# Substitutions in a nanobody against a TetR-like C-terminal domain

Target, a TetR-like C-terminal domain-containing protein from Streptosporangiaceae: MPDRIAGWERLFDHVDRHHRLYAALLGRRGDPSFSARLREHCVELARDRLRNVRDHNASDTGQEMPPGELELVFAANLTLTAIIWWLEQHRPLPARQMAEAVVRFATQGYFGALSLDVLPPRP

Starting nanobody: QVQLQESGGGLVQAGGSLRLSCAASERISSNFFVGWFRQAPGREREFLAQIWVKDDSTYYAESVKDRTTISRDNAKNTVYLEMNNLNADDTGIYFCAALRVSLDGFLAFELYWGQGTQVTVSS

Co-folded model of the target and the binder:
């Protein structure tokens, strides 16, 4: 069985074990600046990862946002949003189901994850 | 594996101040958020303050923000909590925690707790 969801499952398991801490930091009554700083950190991690790839491929066009950054930012924010929703709803699903939902959305998009008939064309 | 050790607890007079230290066994990199929490007998652990190691930005719980300061000394690999105007409600075990956030294909959290230091406020 490929472990494509194992990292997300470990993350949700971790959040579950410490749910009171993460609810206090990320939840509705938590610190809005903590959530914002966490999102900023995720953007910086994504940029650092892609900068190494771009330097290897030797293309510097003067664009401030490297290729793939938007997708990494989406994936990180999707995960954080899923954690926050899960905590606010008092963890209504097991950690594995949360991880599966995030991976499905990240790999198939909104229409695919919901099994809708209409998918936008791929570029 | 990061180990954290709190120190500076003990008996403090009401109206007085405390200054706690959290020394880390390894260098705390920019990927870390470090926070202070406390737990009074029979109560749940309460968030007090946090600092982001990358830029030293801080956040404080509303209930204590007017009398609390979190800071760090990079050379000593230590994070500090100062709190003034103590009262009996401040009695409890004070913990530091370090949260490493990384993005290695997926978002990952690693959480490390200290063992705690007792603070007792006498009237």

The site was largely helical. The nanobody's CDR3 lay across hydrophobic target residues including L11, Y22 and L45, CDR1 and CDR2 faced target F34, R37, H41 and E44, and the framework covered target L21 and L25.

All structures and binding effects here were predicted by computation, not measured in a laboratory. Numbering is sequential along each chain, not by an antibody scheme. Every substitution was made in the binder, and each design was compared with the baseline, the best design up to that point.

## F109->I

F109, in CDR3, nestled among target L11, H14, V15 and Y22. Given F109->I, the design was expected to fall short of the baseline in binding. No reliable pose emerged. Isoleucine is hydrophobic, but probably could not fill the space of a flat ring.

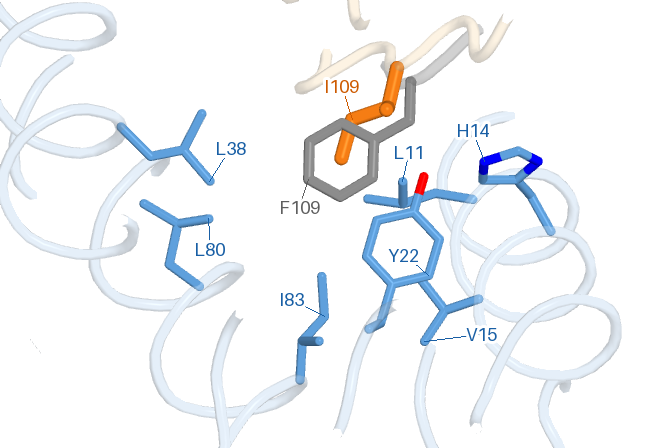
F109->I near target L11, H14, V15 and Y22, with the old side chain gray, the new one orange and target residues blue. Each close-up shows one of several predicted models, with close polar atoms joined by dashes; only those that persist from model to model count as bonds in the text.

## F109->H

Histidine replaced the same phenylalanine beside target L11 and Y22. The predicted effect was strongly unfavorable, and the binder's placement was uncertain. A smaller, polar ring presumably suited this mostly oily pocket poorly.

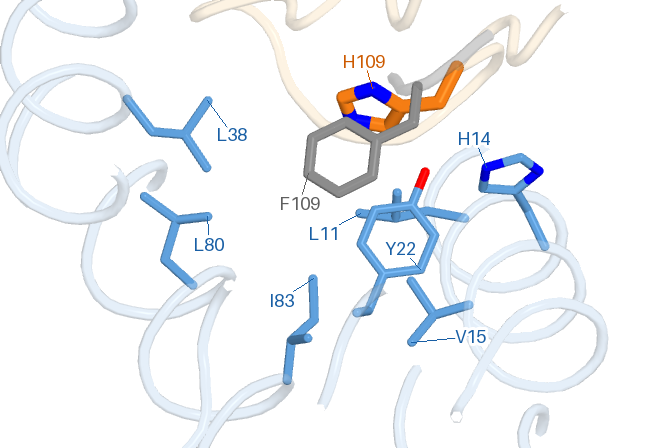
F109->H near target L11, H14, V15 and Y22.

## L103->M and L107->F

In CDR3, L103 touched target L45 and A46, while L107 touched target L11, T79 and L80. Predicted binding improved, and this design became the baseline.

M103 kept leucine's partners and reached target R49, although binder D104 lost its salt bridge to that arginine. F107 settled against target C42, L45, A76 and T79, and binder F109 gained target I83. The larger side chains may have filled the surface better, but their contributions could not be separated.

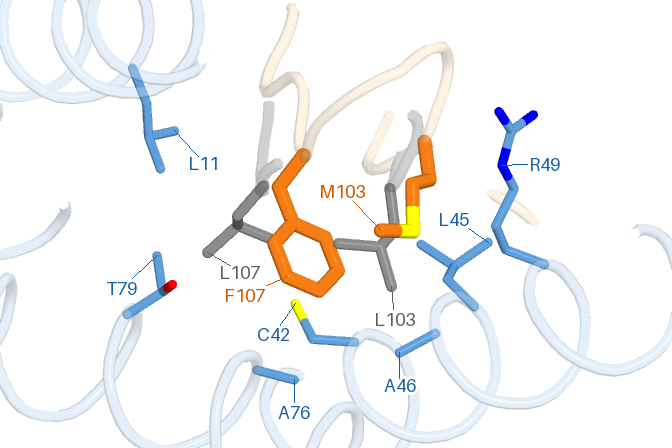
L107->F and L103->M near target C42, L45, A46, R49, A76 and T79.

## N31->T and S102->D

N31, in CDR1, rested on target H41, and S102, in CDR3, grazed target L45. With both substitutions, the binder's hold was predicted to loosen.

The new residues kept those contacts, but binder F107 lost target L45 and binder F109 lost target I83. A charge beside a leucine may have unsettled CDR3, though T31 could also have been responsible.

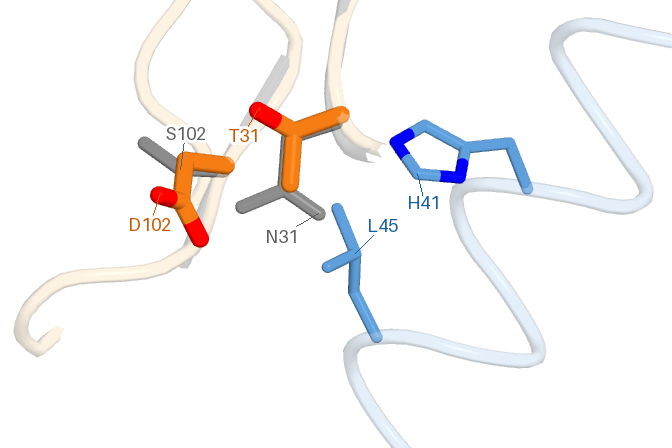
N31->T and S102->D near target H41 and L45.

## S30->I, Y59->G, V101->A and F109->W

S30 brushed target H41, Y59 leaned on target D31, V101 touched target L38 and H41, and F109 occupied its pocket. This design was expected to bind less well than the baseline.

W109 kept the pocket contacts and added target L80. However, A101 retained only its backbone hydrogen bond to target H41, G59 scarcely reached the target, and I30 made no lasting contact. The packing lost at 59 and 101 plausibly outweighed any gain.

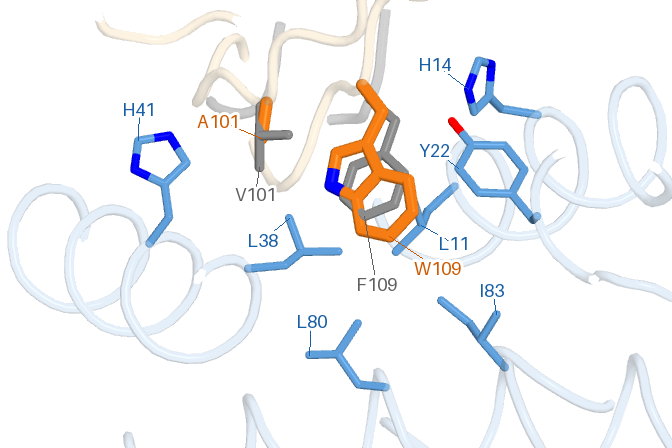
F109->W and V101->A near target L11, Y22, L38, H41 and L80.

## F33->L, K54->R, S102->T and E110->D

F33 lay against target F34, R37 and L38, and K54 formed a salt bridge with target E44. S102 and E110 only skimmed target L45 and H14, respectively. The computed effect was sharply unfavorable, with no dependable pose. Each substitution looked conservative, but leucine cannot reproduce a ring's broad face, making F33->L one suspect.

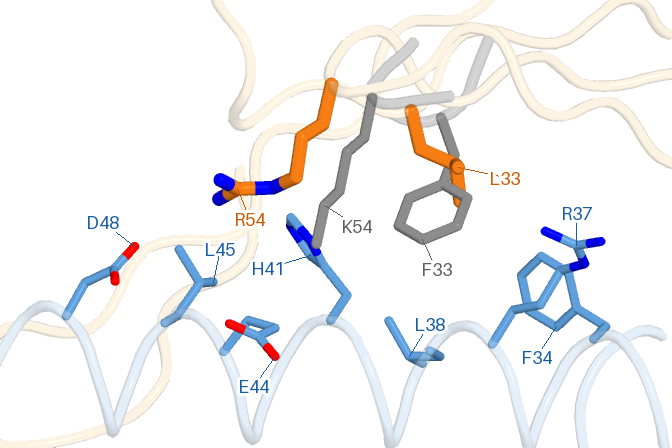
F33->L and K54->R near target F34, R37, L38 and E44.

## Y59->R, F106->W and F107->S

Y59 met target D31, F106 covered target G7, W8 and L11, and F107 contacted target C42, L45, A76 and T79. Predicted binding deteriorated greatly, leaving the pose unresolved. Serine may have left a hydrophobic gap, or tryptophan may have crowded the target helix.

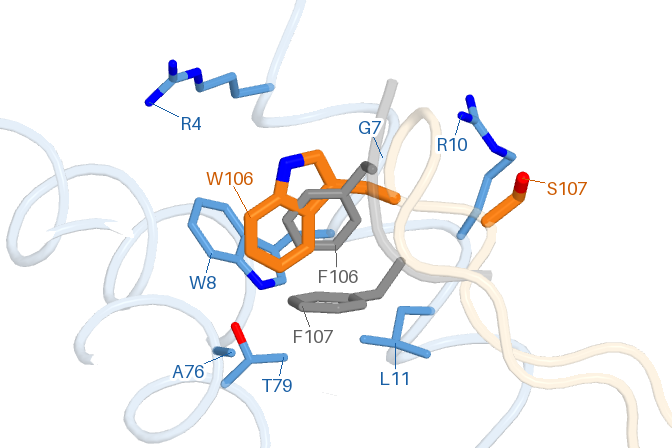
F106->W and F107->S near target G7, W8, L11, A76 and T79.

## K54->L, S57->V, L99->G and F106->L

K54 paired with target E44, S57 hydrogen-bonded to target R37, L99 touched target Y22, and F106 lay over target G7 and W8. The modelled hold loosened drastically, and no trustworthy pose remained. The design had given up a charge, a hydroxyl and hydrophobic bulk together, so no single cause stood out.

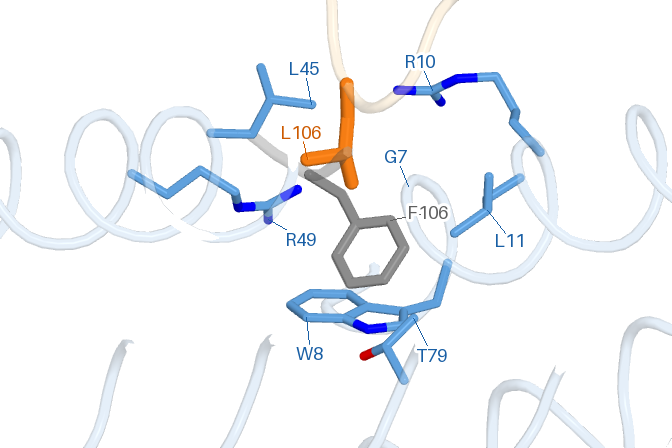
F106->L near target G7, W8 and L11.

## F33->A and F107->M

F33 sat against target F34, R37 and L38, and F107 against the patch around target C42 and T79. Given these substitutions, the design was expected to fall far short of the baseline. It could not be placed reliably. Alanine removed most of F33's surface, a likely cost, while methionine's share remained unknown.

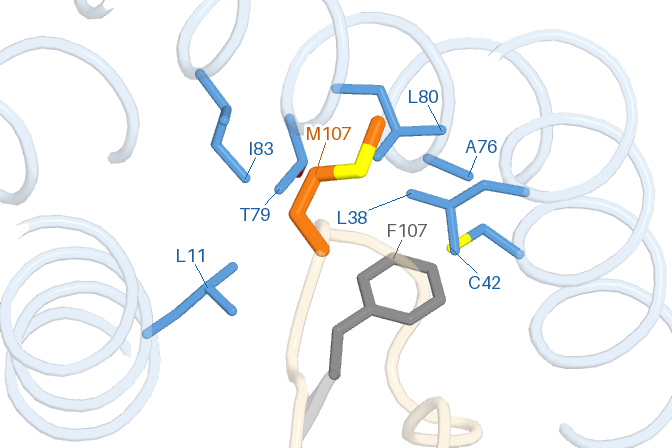
F107->M near target C42, A76 and T79.

## S57->R, Y59->A and F109->G

S57 bonded to target R37, Y59 touched target D31, and F109 filled the pocket lined by target L11, Y22 and I83. The predicted effect was severely unfavorable, without a credible pose. Glycine presumably emptied the pocket, and R57 may have repelled target R37.

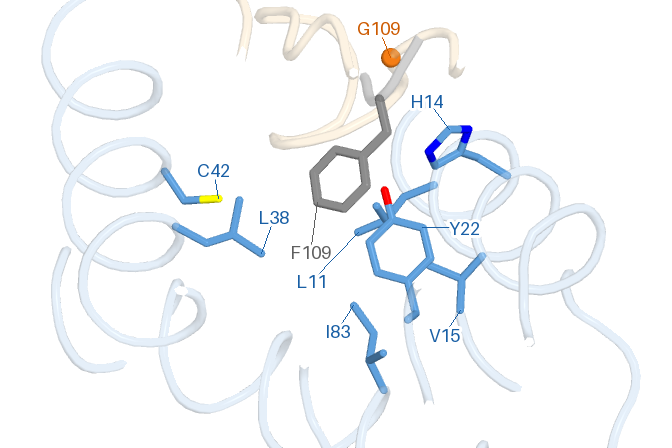
F109->G near target L11, H14, Y22 and I83.

## S30->M and F33->Y

In CDR1, S30 lightly touched target H41, and F33 contacted target F34, R37 and L38. Computed binding deteriorated.

M30 found no stable partner. Y33 hydrogen-bonded to target H41 and the backbone of target L38, but binder V101 lost its backbone bond to H41, and binder F107 lost target L45. The new hydroxyl may have gained its bonds at the expense of CDR3's fit.

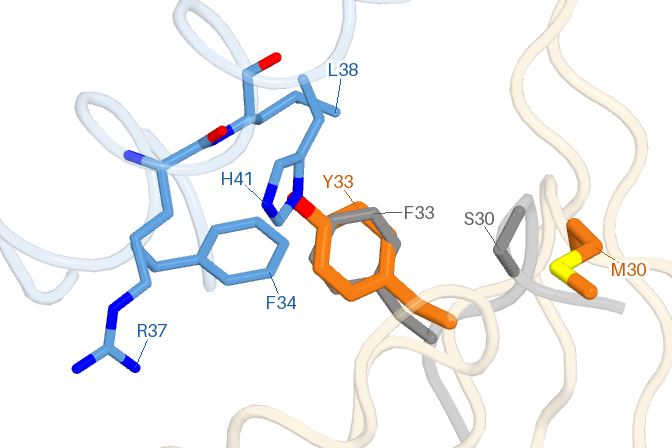
F33->Y and S30->M near target F34, R37, L38 and H41.

## N31->T, S57->A, F106->I and F109->Y

N31 touched target H41, S57 bonded to target R37, F106 covered target G7 and W8, and F109 sat beside target L11 and Y22. The binder's hold was predicted to loosen greatly, and its pose was uncertain. Burying a hydroxyl at 109 could have been costly, as could losing the ring at 106 or the bond at 57.

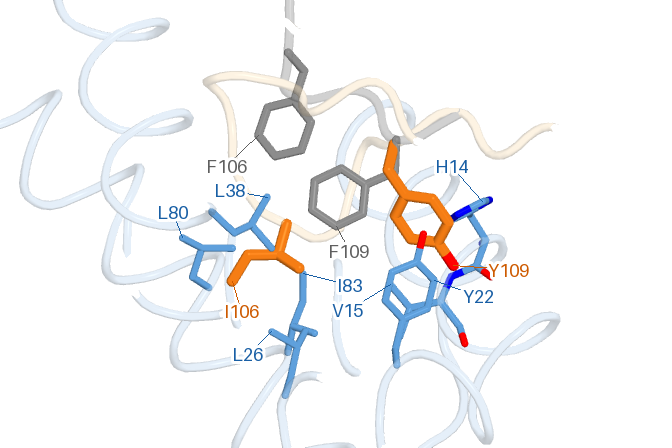
F109->Y and F106->I, with target H14, V15, Y22, L38 and I83 shown.

## W52->Y

W52, in CDR2, rested against target R37 and H41. Given W52->Y, the design was expected to surpass the baseline, and it became the new one.

Y52 kept both contacts and added a hydrogen bond to target H41, while binder Q50 regained an earlier contact with target F34. Tyrosine probably succeeded by preserving aromatic packing while placing a hydroxyl within reach of the histidine.

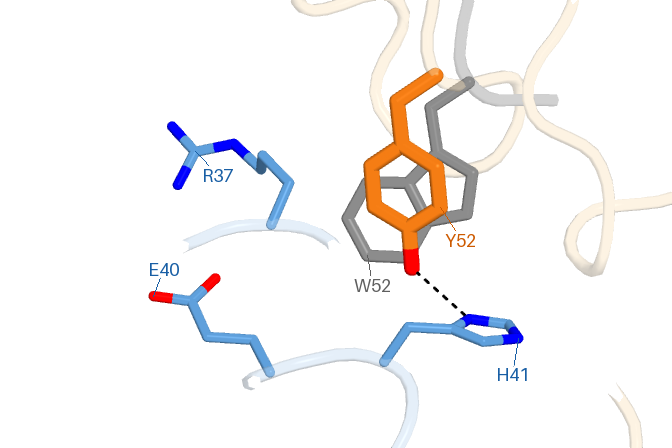
W52->Y near target R37, E40 and H41.

## S102->T

S102 lay at the edge of target L45. The predicted effect was about neutral, so the baseline stayed. T102 made the same glancing contact, suggesting that its extra methyl group had little to press against.

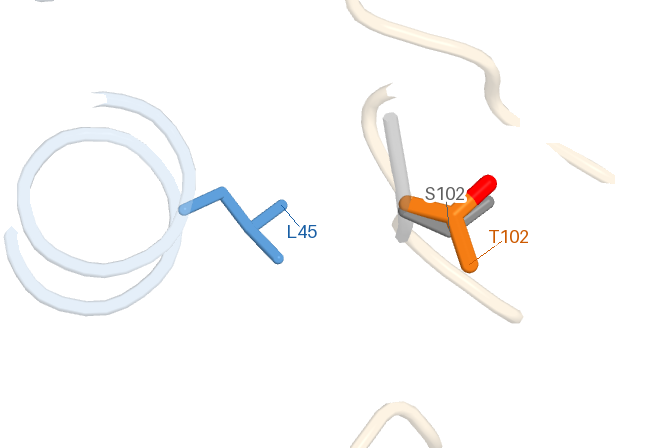
S102->T beside target L45.

## D56->G, S57->E and A108->E

S57, in CDR2, hydrogen-bonded to target R37, whereas D56 and A108 had no persistent target contact. Predicted binding improved, and all three substitutions entered the baseline.

E57 formed a salt bridge with target R37, and binder Y59 gained target S33 and R37. G56 and E108 stayed clear of the target. Charge pairing was the likeliest explanation, although removing the neighboring acid at 56 or adding glycine's flexibility could have helped.

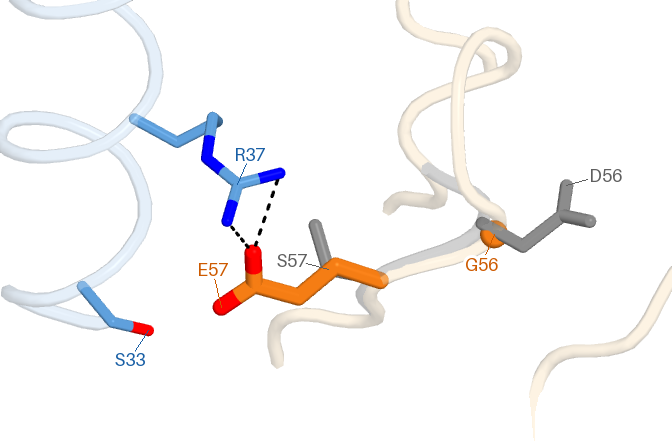
S57->E and D56->G near target S33 and R37.

## I28->L, S102->T, F107->Y and L111->I

I28 had no regular partner, and S102 grazed target L45. F107 touched target C42, L45 and T79, and L111 touched target H18 and L21. With these substitutions, the hold was predicted to tighten, and they were kept.

Y107 lost target T79 but hydrogen-bonded to the backbone of target C42. I111 added target H14 and Y22, and binder F109 gained a backbone bond to H14. L28 remained out of contact and T102 still only grazed the target, so positions 107 and 111 were the likelier contributors, though neither was tested alone.

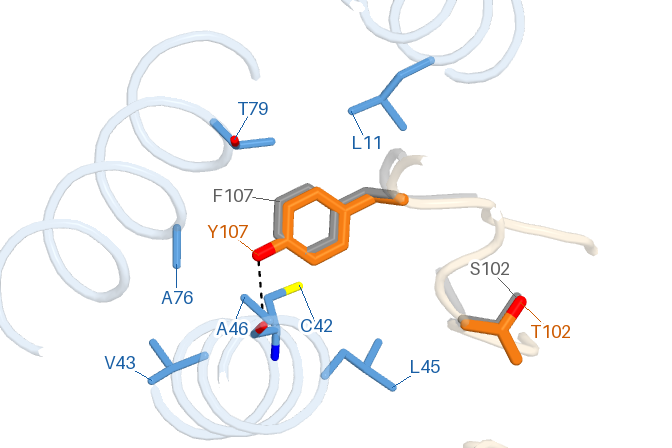
F107->Y and S102->T near target C42, L45, A46 and T79.

## The best design

The best design carried I28->L, W52->Y, D56->G, S57->E, S102->T, L103->M, L107->Y, A108->E and L111->I. Its modelled interface was well defined, and it was predicted to bind far better than the starting nanobody.

Its sequence: QVQLQESGGGLVQAGGSLRLSCAASERLSSNFFVGWFRQAPGREREFLAQIYVKDGETYYAESVKDRTTISRDNAKNTVYLEMNNLNADDTGIYFCAALRVTMDGFYEFEIYWGQGTQVTVSS

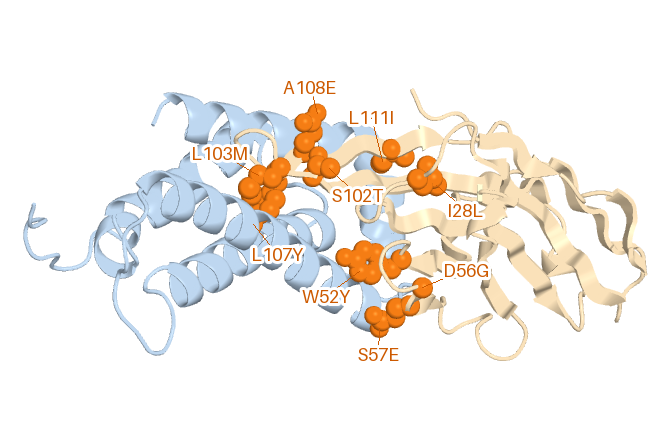
The final complex, with the target pale blue, the binder pale orange and side chains that differ from the start as orange spheres.

## What this target wants

The predictions favored a broad hydrophobic CDR3. The clearest preference was for F109 against target L11, H14 and Y22, where isoleucine and histidine each did worse alone. Favored designs also kept F106 over target G7 and W8, carried phenylalanine or tyrosine at 107 beside target C42 and L45, and had nonpolar side chains at 99, 101, 103 and 111. Binder F33 covered target F34 and L38, while framework F37, F47 and W113 covered the patch around target L21 and L25.

In CDR2, the predictions favored matched polar groups: Y52 bonding to target H41, D55 and E57 pairing with target R37, and K54 with target E44. Binder Y59 added packing around target D31.

They argued against shrinking the contacting aromatics to small side chains, making the ring at 109 polar, or facing target R37 with a positive charge, although much of that evidence came from combined substitutions. New hydrogen bonds did not guarantee a predicted gain, as the Y33 design showed.